Researcher: A phenylalanine on a helix sits at the centre of this site. The target is an alkyl hydroperoxide reductase subunit C/thiol specific antioxidant domain-containing protein from unclassified Gemmatimonadota.

Target sequence: MRGKASAVARRGAVLPGFMLPAIDGSSVSLESYRGRTNLVVVFAGDKMDESAVAVLLEELVARREEFTLEAAQVLVAVTSRPAAVPQRGRWAFPVLVDDGAHIHRNVGATDAAGRPAPAVFVTDRFREIYAAYLSGQGSALPGAKEILEWLVFINIQCPECGVPEWPT

Starting 64-residue minibinder: MPLTEEEQQRATAGLFELKRRVDEELPGVDFDIMEGYEALRANIHRQSPEEIIEAYLARLAARR

Modelled complex:
């Protein structure tokens, strides 16, 4: 199957901000990360147990310290409070509930019928999208290695963030 | 050598084009984003992004 457009490298677009409840009862707003951390946002829909999504999430957990080193916060959004989401102690990342799939639809994490579908966004600290993988549009989901490579690239684009201006 | 702002913009735009070409033309090849970016940065002062991309794609294809 050839000819489907890659959703990767959507420079210029900004991931919309949002606030969602986490499964632990807290509230998480993307604005709290603005200017401070890169974001890896995994929209899992109701498919958190499907093999491609489950494999990615396990990779993200296994490599969580590398994401911290790249100044990145991983967030996972699901469409309902899931019986299938692992217990709190198994996940290093917030799991957010997008009841009614409003955020999934707003960011395009949907299939052609408008149903939630897995997607991954990798952004800088201002939510500019460097990579978007939209499985509902035919893109394969990335592995953690590729996500980390994007984060390294993002971090070299602004070497002076938090550092005084260098003479050049 | 630090890149000028123009060279950095051209290298960055080149990387996104290189990634697009790899996804389209060499599916399944292990593409290292930072390796691709370094190839662009190292050569942007003397070659066009298109020339660098073509040479890099040829090297990737030759690896597999």
């Amino acid at each position: 199957m050839r000819g489907k457009a890659s959703a990767v490298a959507r420079r210029g677009a900004v991931l919309p901000g949002f606030m969602l409840p986490a499964i632990d009862g807290s509230s998480v707003s993307l604005e709290s990360y603005r200017g401070r951390t890169n974001l890896v946002v995994v929209f899992a829909g109701d498919k958190m147990d499907e093999s491609a999504v489950a494999v990615l999430l396990e990779e993200l957990v296994a490599r969580r310290e590398e994401f911290t080193l790249e100044a990145a916060q991983v967030l996972v959004a699901v469409t309902s409070r899931p019986a299938a989401v692992p217990q709190r102690g198994r996940w290093a990342f917030p799991v957010l509930v997008d009841d009614g799939a409003h955020i999934h639809r707003n960011v395009g994490a949907t299939d052609a019928a408008g149903r939630p579908a897995p997607a991954v966004f990798v952004t800088d600290r201002f939510r500019e999208i460097y990579a978007a993988y939209l499985s509902g549009q035919g893109s394969a989901l990335p592995g953690a290695k590729e996500i980390l490579e994007w984060l390294v690239f993002i971090n070299i684009q602004c070497p002076e963030c938090g550092v005084p201006e260098w003479p050049t | 050598m630090p890149l000028t702002e123009e060279e950095q913009q051209r290298a960055t735009a080149g990387l996104f084009e290189l990634k697009r070409r790899v996804d389209e033309e060499l599916p399944g090849v292990d593409f290292d984003i930072m390796e691709g970016y370094e190839a662009l940065r190292a050569n942007i002062h003397r070659q066009s992004p298109e020339e660098i991309i073509e040479a890099y794609l040829a090297r990737l294809a030759a690896r597999r």

Modeller: That is target F153, surrounded by binder T12, L15, F16, M34 and Y37. All structures and binding effects here are computed predictions, not measurements.

Researcher: Take binder substitutions E to N at position 24 and Y to I at position 37. E24 grazes target R2; Y37 rests on target F153 and I156. How would this mutant fare?

Modeller: Likely worse than the start, our running best. Its placement is uncertain, but isoleucine may lack the ring's reach.

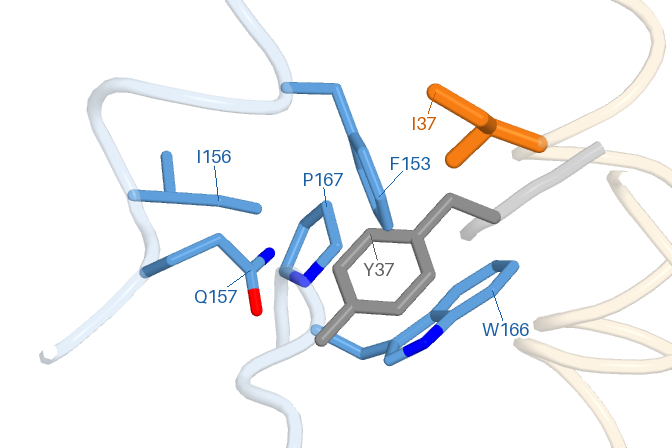
Y to I at position 37 near target F153 and I156, with the old side chain gray, the new orange and target residues blue. Each close-up shows one of several predicted models, with close polar atoms joined by dashes; the text follows the consensus of the predictions, so the two can differ.

Researcher: Where does L to D at position 15 with D to E at position 32 land? L15 touches target F153; loop residue D32 neighbours target E149.

Modeller: Far below the running best, as predicted, with no reliable pose. It probably puts charge against the ring while preserving repulsion from E149.

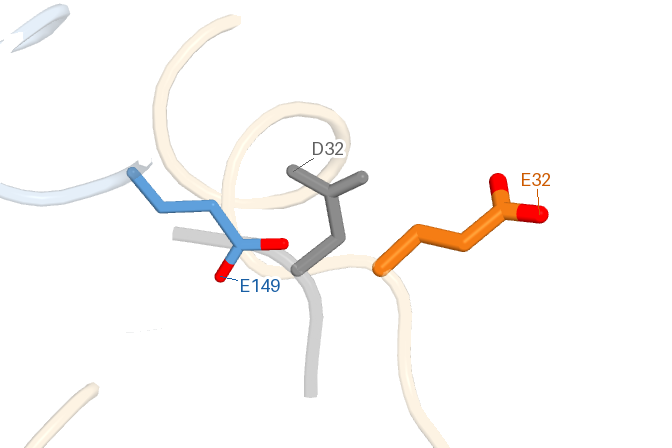
D to E at position 32 near target E149, overlaid on the earlier pose.

Researcher: What do T to E at position 12 and Y to V at position 37 do? Both originals touch target F153, and T12 hydrogen-bonds to target Q157.

Modeller: They greatly weaken predicted binding. Contacts are unresolved; added charge or lost packing could be responsible.

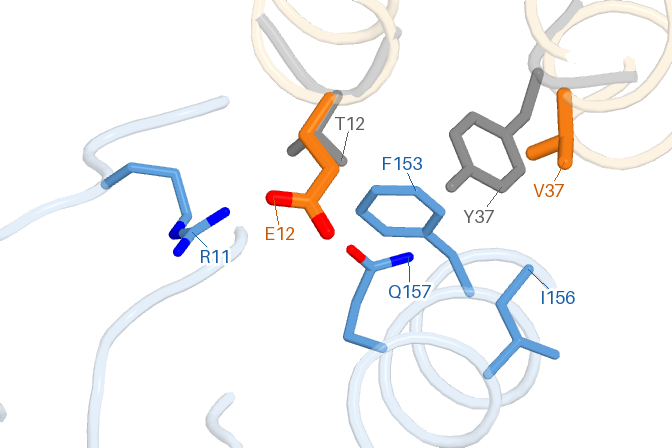
Substitutions at positions 12 and 37 near target F153, overlaid on the earlier pose.

Researcher: F to P at position 31 with I to K at position 33: good idea or bad? F31 brushes target E149. I33 lies against target E149 and W150, its backbone hydrogen-bonding to E149.

Modeller: Bad; expected binding drops sharply, without a settled pose. Lysine may bury a charge, and proline may distort the loop.

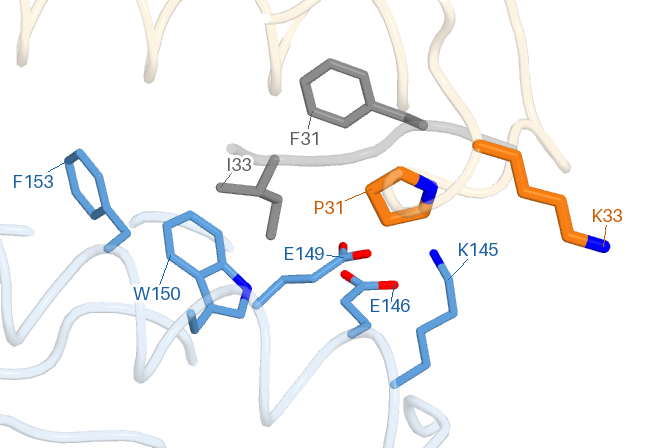
Substitutions at positions 31 and 33 near target E149 and W150, overlaid on the earlier pose.

Researcher: Verdict on I to A at position 33 and Y to F at position 37, second-helix contacts for target W150 and F153 respectively?

Modeller: Strongly detrimental in prediction. The geometry is unclear, but phenylalanine keeps a ring, so I suspect a cavity left by alanine.

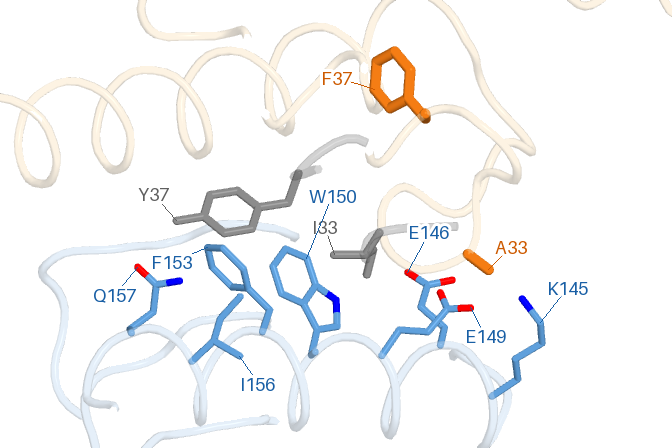
Substitutions at positions 33 and 37 near target W150 and F153, overlaid on the earlier pose.

Researcher: At those same contacts, how would I to R at position 33 with Y to Q at position 37 fare?

Modeller: Likely far worse, with no dependable placement. Polar side chains presumably suit this aromatic patch poorly.

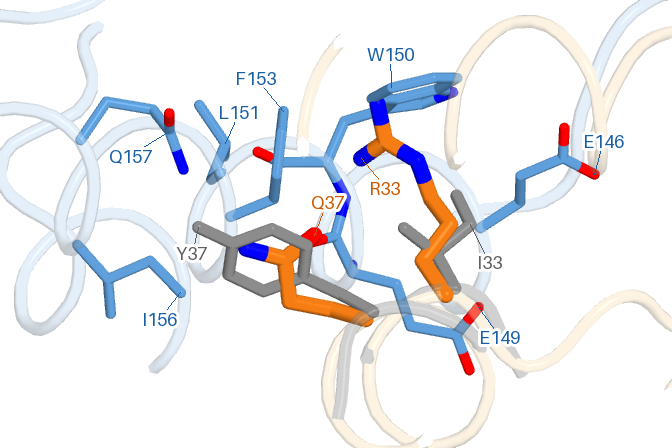
Substitutions at positions 33 and 37 near target W150 and I156, overlaid on the earlier pose.

Researcher: Where does D to E at position 23 with E to N at position 25 land? On the first helix, D23 hydrogen-bonds to target S6 and E25 skims target R2.

Modeller: Far below in predicted binding. The pose is doubtful, though glutamate's extra length might misalign that hydrogen bond.

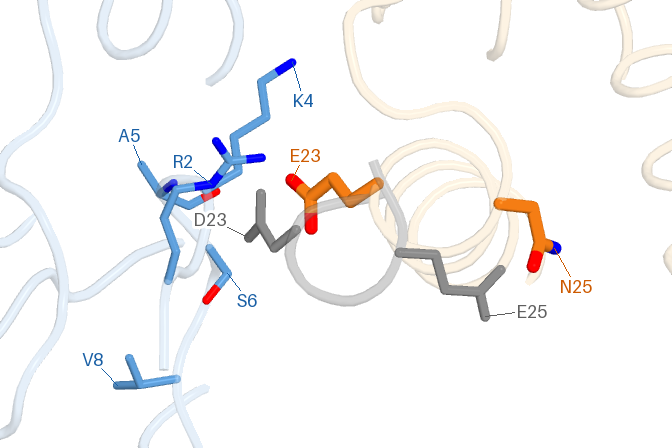
Substitutions at positions 23 and 25 near target R2 and S6.

Researcher: What do D to L at position 23 and I to Y at position 33 do? The originals meet target S6 and W150 respectively.

Modeller: They weaken modelled binding greatly, leaving the arrangement uncertain. Leucine's side chain cannot hydrogen-bond, and tyrosine may be too bulky.

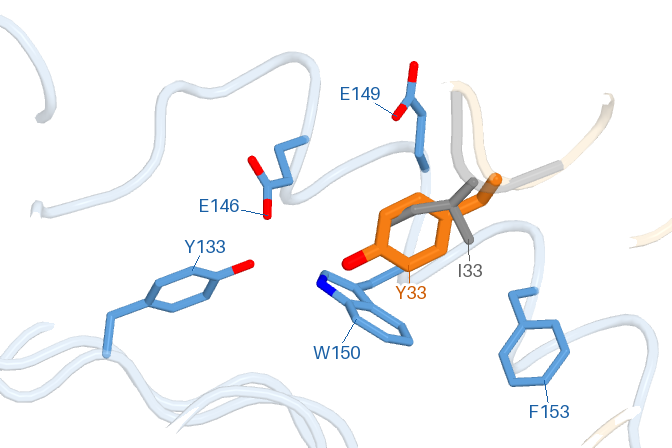
I to Y at position 33 near target W150, overlaid on the earlier pose.

Researcher: D to Q at position 30 with I to M at position 33: good or bad? D30 forms a salt bridge with target K145; I33 meets target W150.

Modeller: Bad; predicted binding falls steeply, with no clear pose. Losing either the charge pair or isoleucine's branched shape could matter.

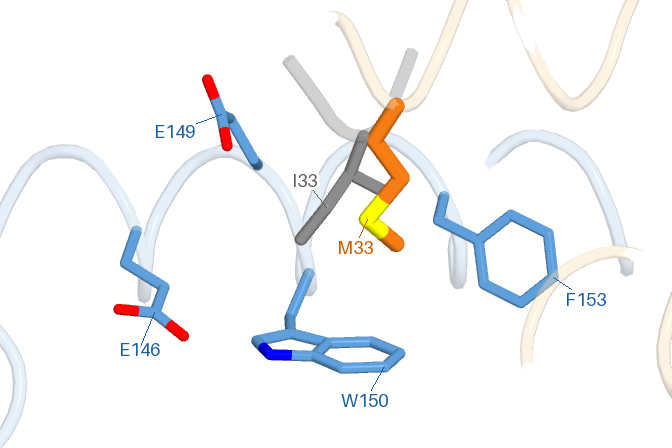
I to M at position 33 near target E149 and W150.

Researcher: Verdict on K to R at position 19 and P to G at position 27? K19 touches target V8 and W150 and pairs with target E146. P27 has no lasting contact.

Modeller: Likely very detrimental, and contacts are undetermined. Arginine may fit poorly despite keeping the charge, or glycine may loosen the loop.

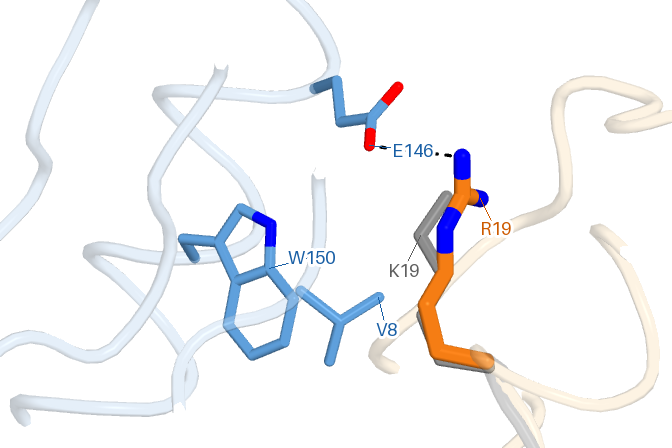
K to R at position 19 near target V8, E146 and W150.

Researcher: How would F to E at position 16 with I to N at position 33 fare? F16 nestles among target A9, R11, Y130, W150 and F153; I33 shares W150.

Modeller: Likely far worse, with no trustworthy pose. Both substitutions probably erode the interface's hydrophobic core.

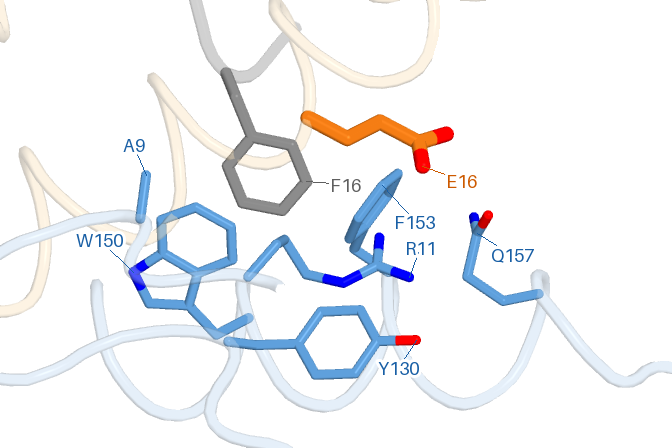
F to E at position 16 near target Y130, W150 and F153, overlaid on the earlier pose.

Researcher: Where does T to L at position 12 with D to E at position 30 land? The originals bond to target Q157 and K145 respectively.

Modeller: Below the running best in prediction. Placement is unsure; leucine forfeits a hydrogen-bonding group, and glutamate may shift the salt bridge.

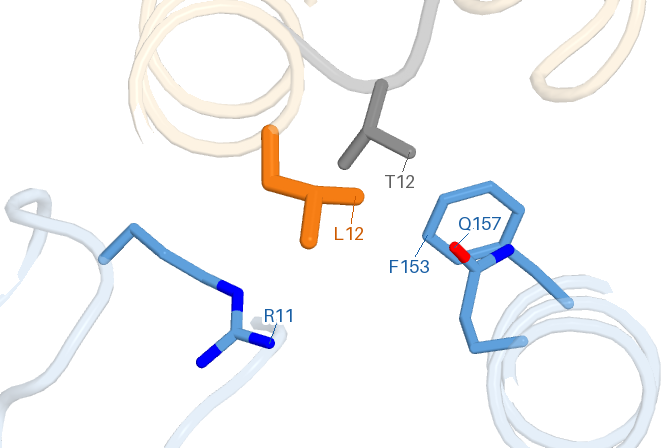
T to L at position 12 near target F153 and Q157.

Researcher: What do E to D at position 25 and M to G at position 34 do? E25 grazes target R2; M34 covers target V152, F153 and I156.

Modeller: They weaken expected binding, with no firm pose. Glycine probably sacrifices packing and helix stability.

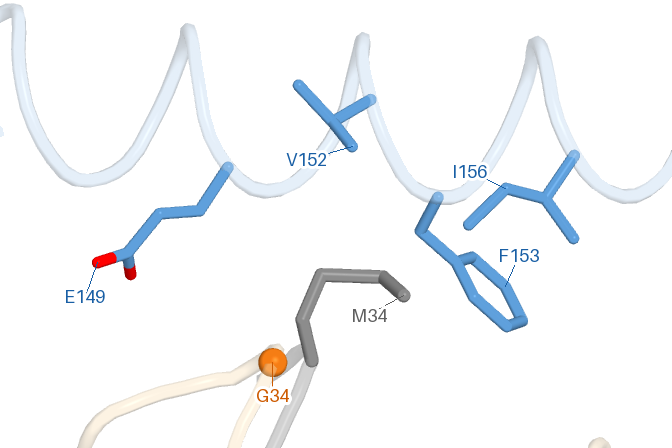
M to G at position 34 near target V152, F153 and I156.

Researcher: Q to E at position 8 with I to L at position 33: good or bad? Q8 lacks a steady partner; I33 sits against target E149 and W150.

Modeller: Bad; computed binding drops, so the start remains the running best. Contacts are unclear, but even leucine's different branching may matter.

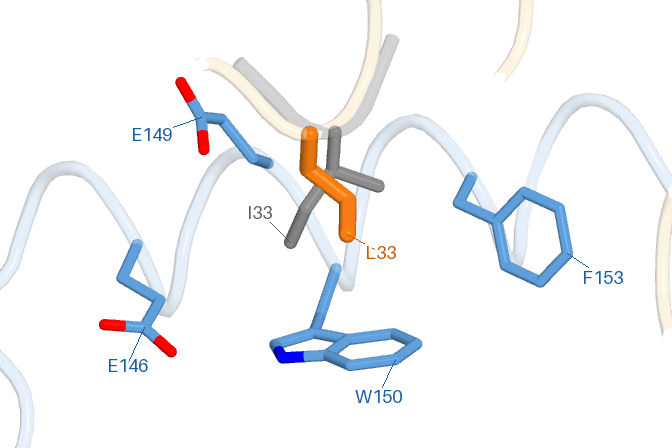
I to L at position 33 near target E149 and W150.

Researcher: Verdict on Q to N at position 8 and M to L at position 34? Q8 is unpartnered; M34 covers target V152, F153 and I156.

Modeller: Strongly beneficial in prediction, making this mutant the running best. N8 hydrogen-bonds to target Q157, L34 meets target E149, V152 and F153, and binder I33 gains target E146. The new bond, the repacking or both could help.

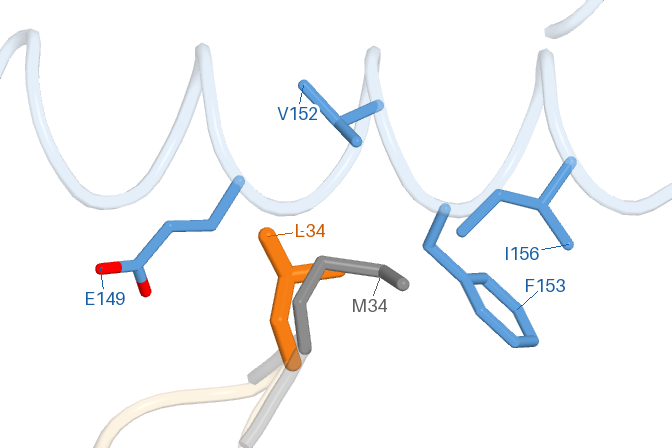
M to L at position 34 near target E149, V152 and F153.

Researcher: How would D to P at position 23 with L to P at position 34 fare? D23 now touches target S6 and bonds to the backbone of target A7; L34 has the packing just described.

Modeller: Likely far worse. P23 has no stable contact, P34 and binder T12 lose target F153, and binder F16 loses target A9 and R11. The prolines plausibly disturb both helices.

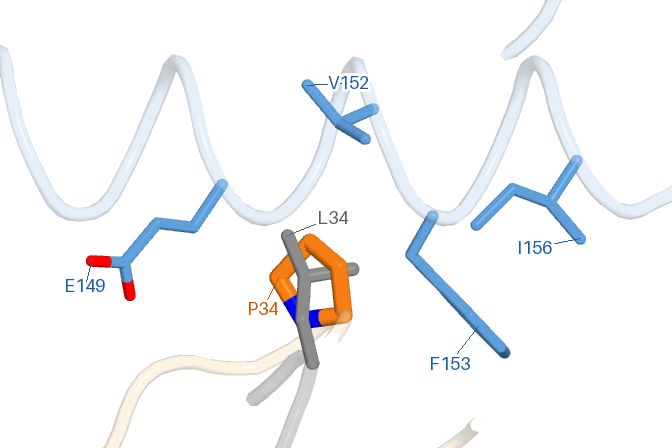
L to P at position 34 near target E149 and V152.

Researcher: Where does R to E at position 20 with L to M at position 34 land? R20 brushes target S6; L34 meets target E149, V152 and F153.

Modeller: Above the running best in prediction, so both carry forward. M34 regains target I156, while binder E20, F16 and K19 touch target V8. Binder N8 loses its hydrogen bond. Since methionine merely returns, E20 may be what helps, though it is not isolated.

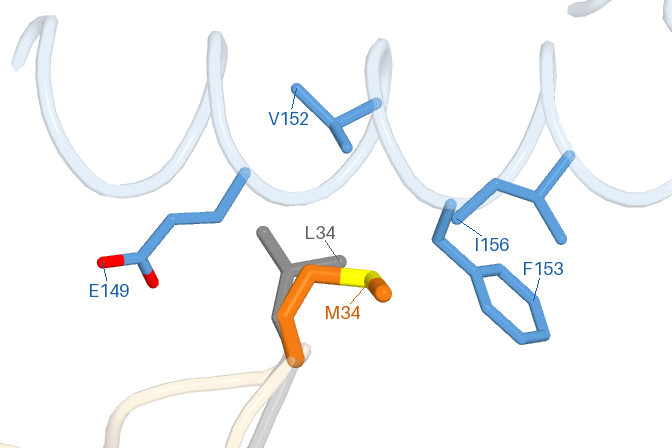
L to M at position 34 near target V152, F153 and I156.

Researcher: What do T to N at position 12 and D to S at position 32 do? T12 bonds to target Q157; D32 faces the like-charged target E149.

Modeller: They strengthen predicted binding and join the running best. N12 keeps the bond and touches target F153, S32 hydrogen-bonds to E149, and binder M34 trades target I156 for E149. Replacing repulsion with a hydrogen bond probably helps, though N12 may contribute.

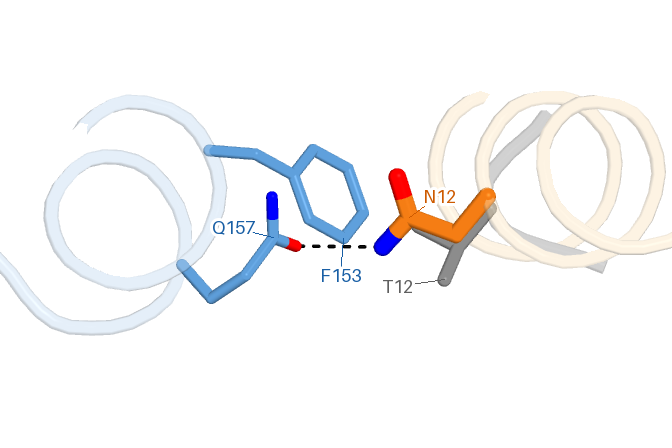
T to N at position 12 near target F153 and Q157.

Researcher: L to M at position 15 with M to G at position 34: good or bad? L15 touches target F153; M34 touches target E149 and V152.

Modeller: Bad; modelled binding drops sharply. M15 retains F153, but G34 scarcely reaches E149, making glycine the likelier cause.

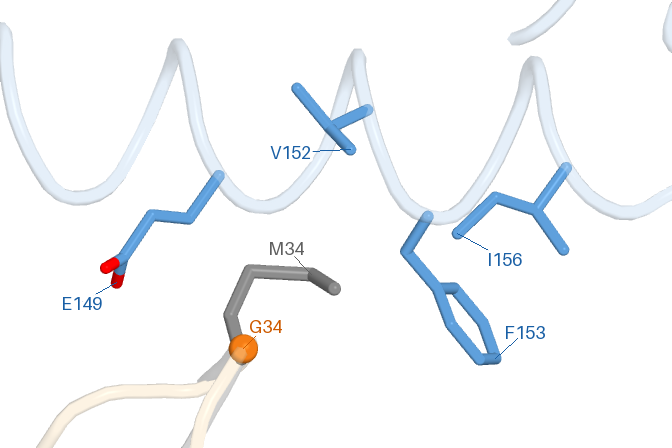
M to G at position 34 near target E149 and V152.

Researcher: Which design is best overall?

Modeller: The one carrying N8, N12, E20 and S32, with M34 restored. It has a confidently modelled interface and is predicted to bind far better than the start.

Final sequence: MPLTEEENQRANAGLFELKERVDEELPGVDFSIMEGYEALRANIHRQSPEEIIEAYLARLAARR

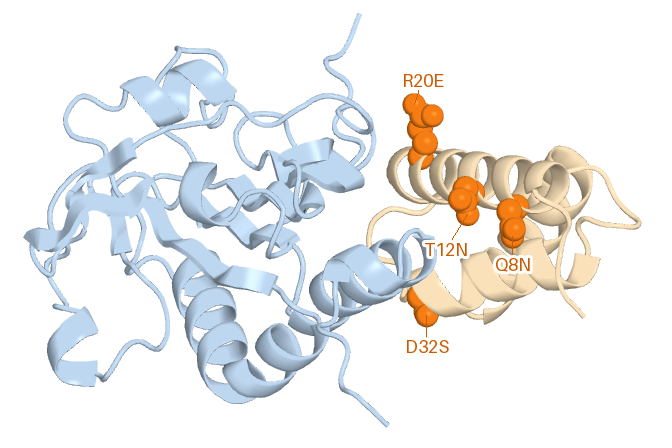
The final complex, target pale blue and binder pale orange, with side chains that differ from the start as orange spheres.

Researcher: What does this target want from a binder?

Modeller: The predictions favor hydrophobic cover over target W150, V152, F153 and I156: aromatic F16 and Y37, aliphatic L15, methionine or leucine at position 34, and isoleucine at position 33, where every mutant with a replacement fares worse. Around that core they favor K19 pairing with target E146, and short polar side chains, N12, D23 and S32, bonding to target Q157, S6 and E149 respectively.

They disfavor charge in the core, an acid at position 32, and proline or glycine at helical contacts. Because the substitutions come in pairs, each single-position preference remains an inference.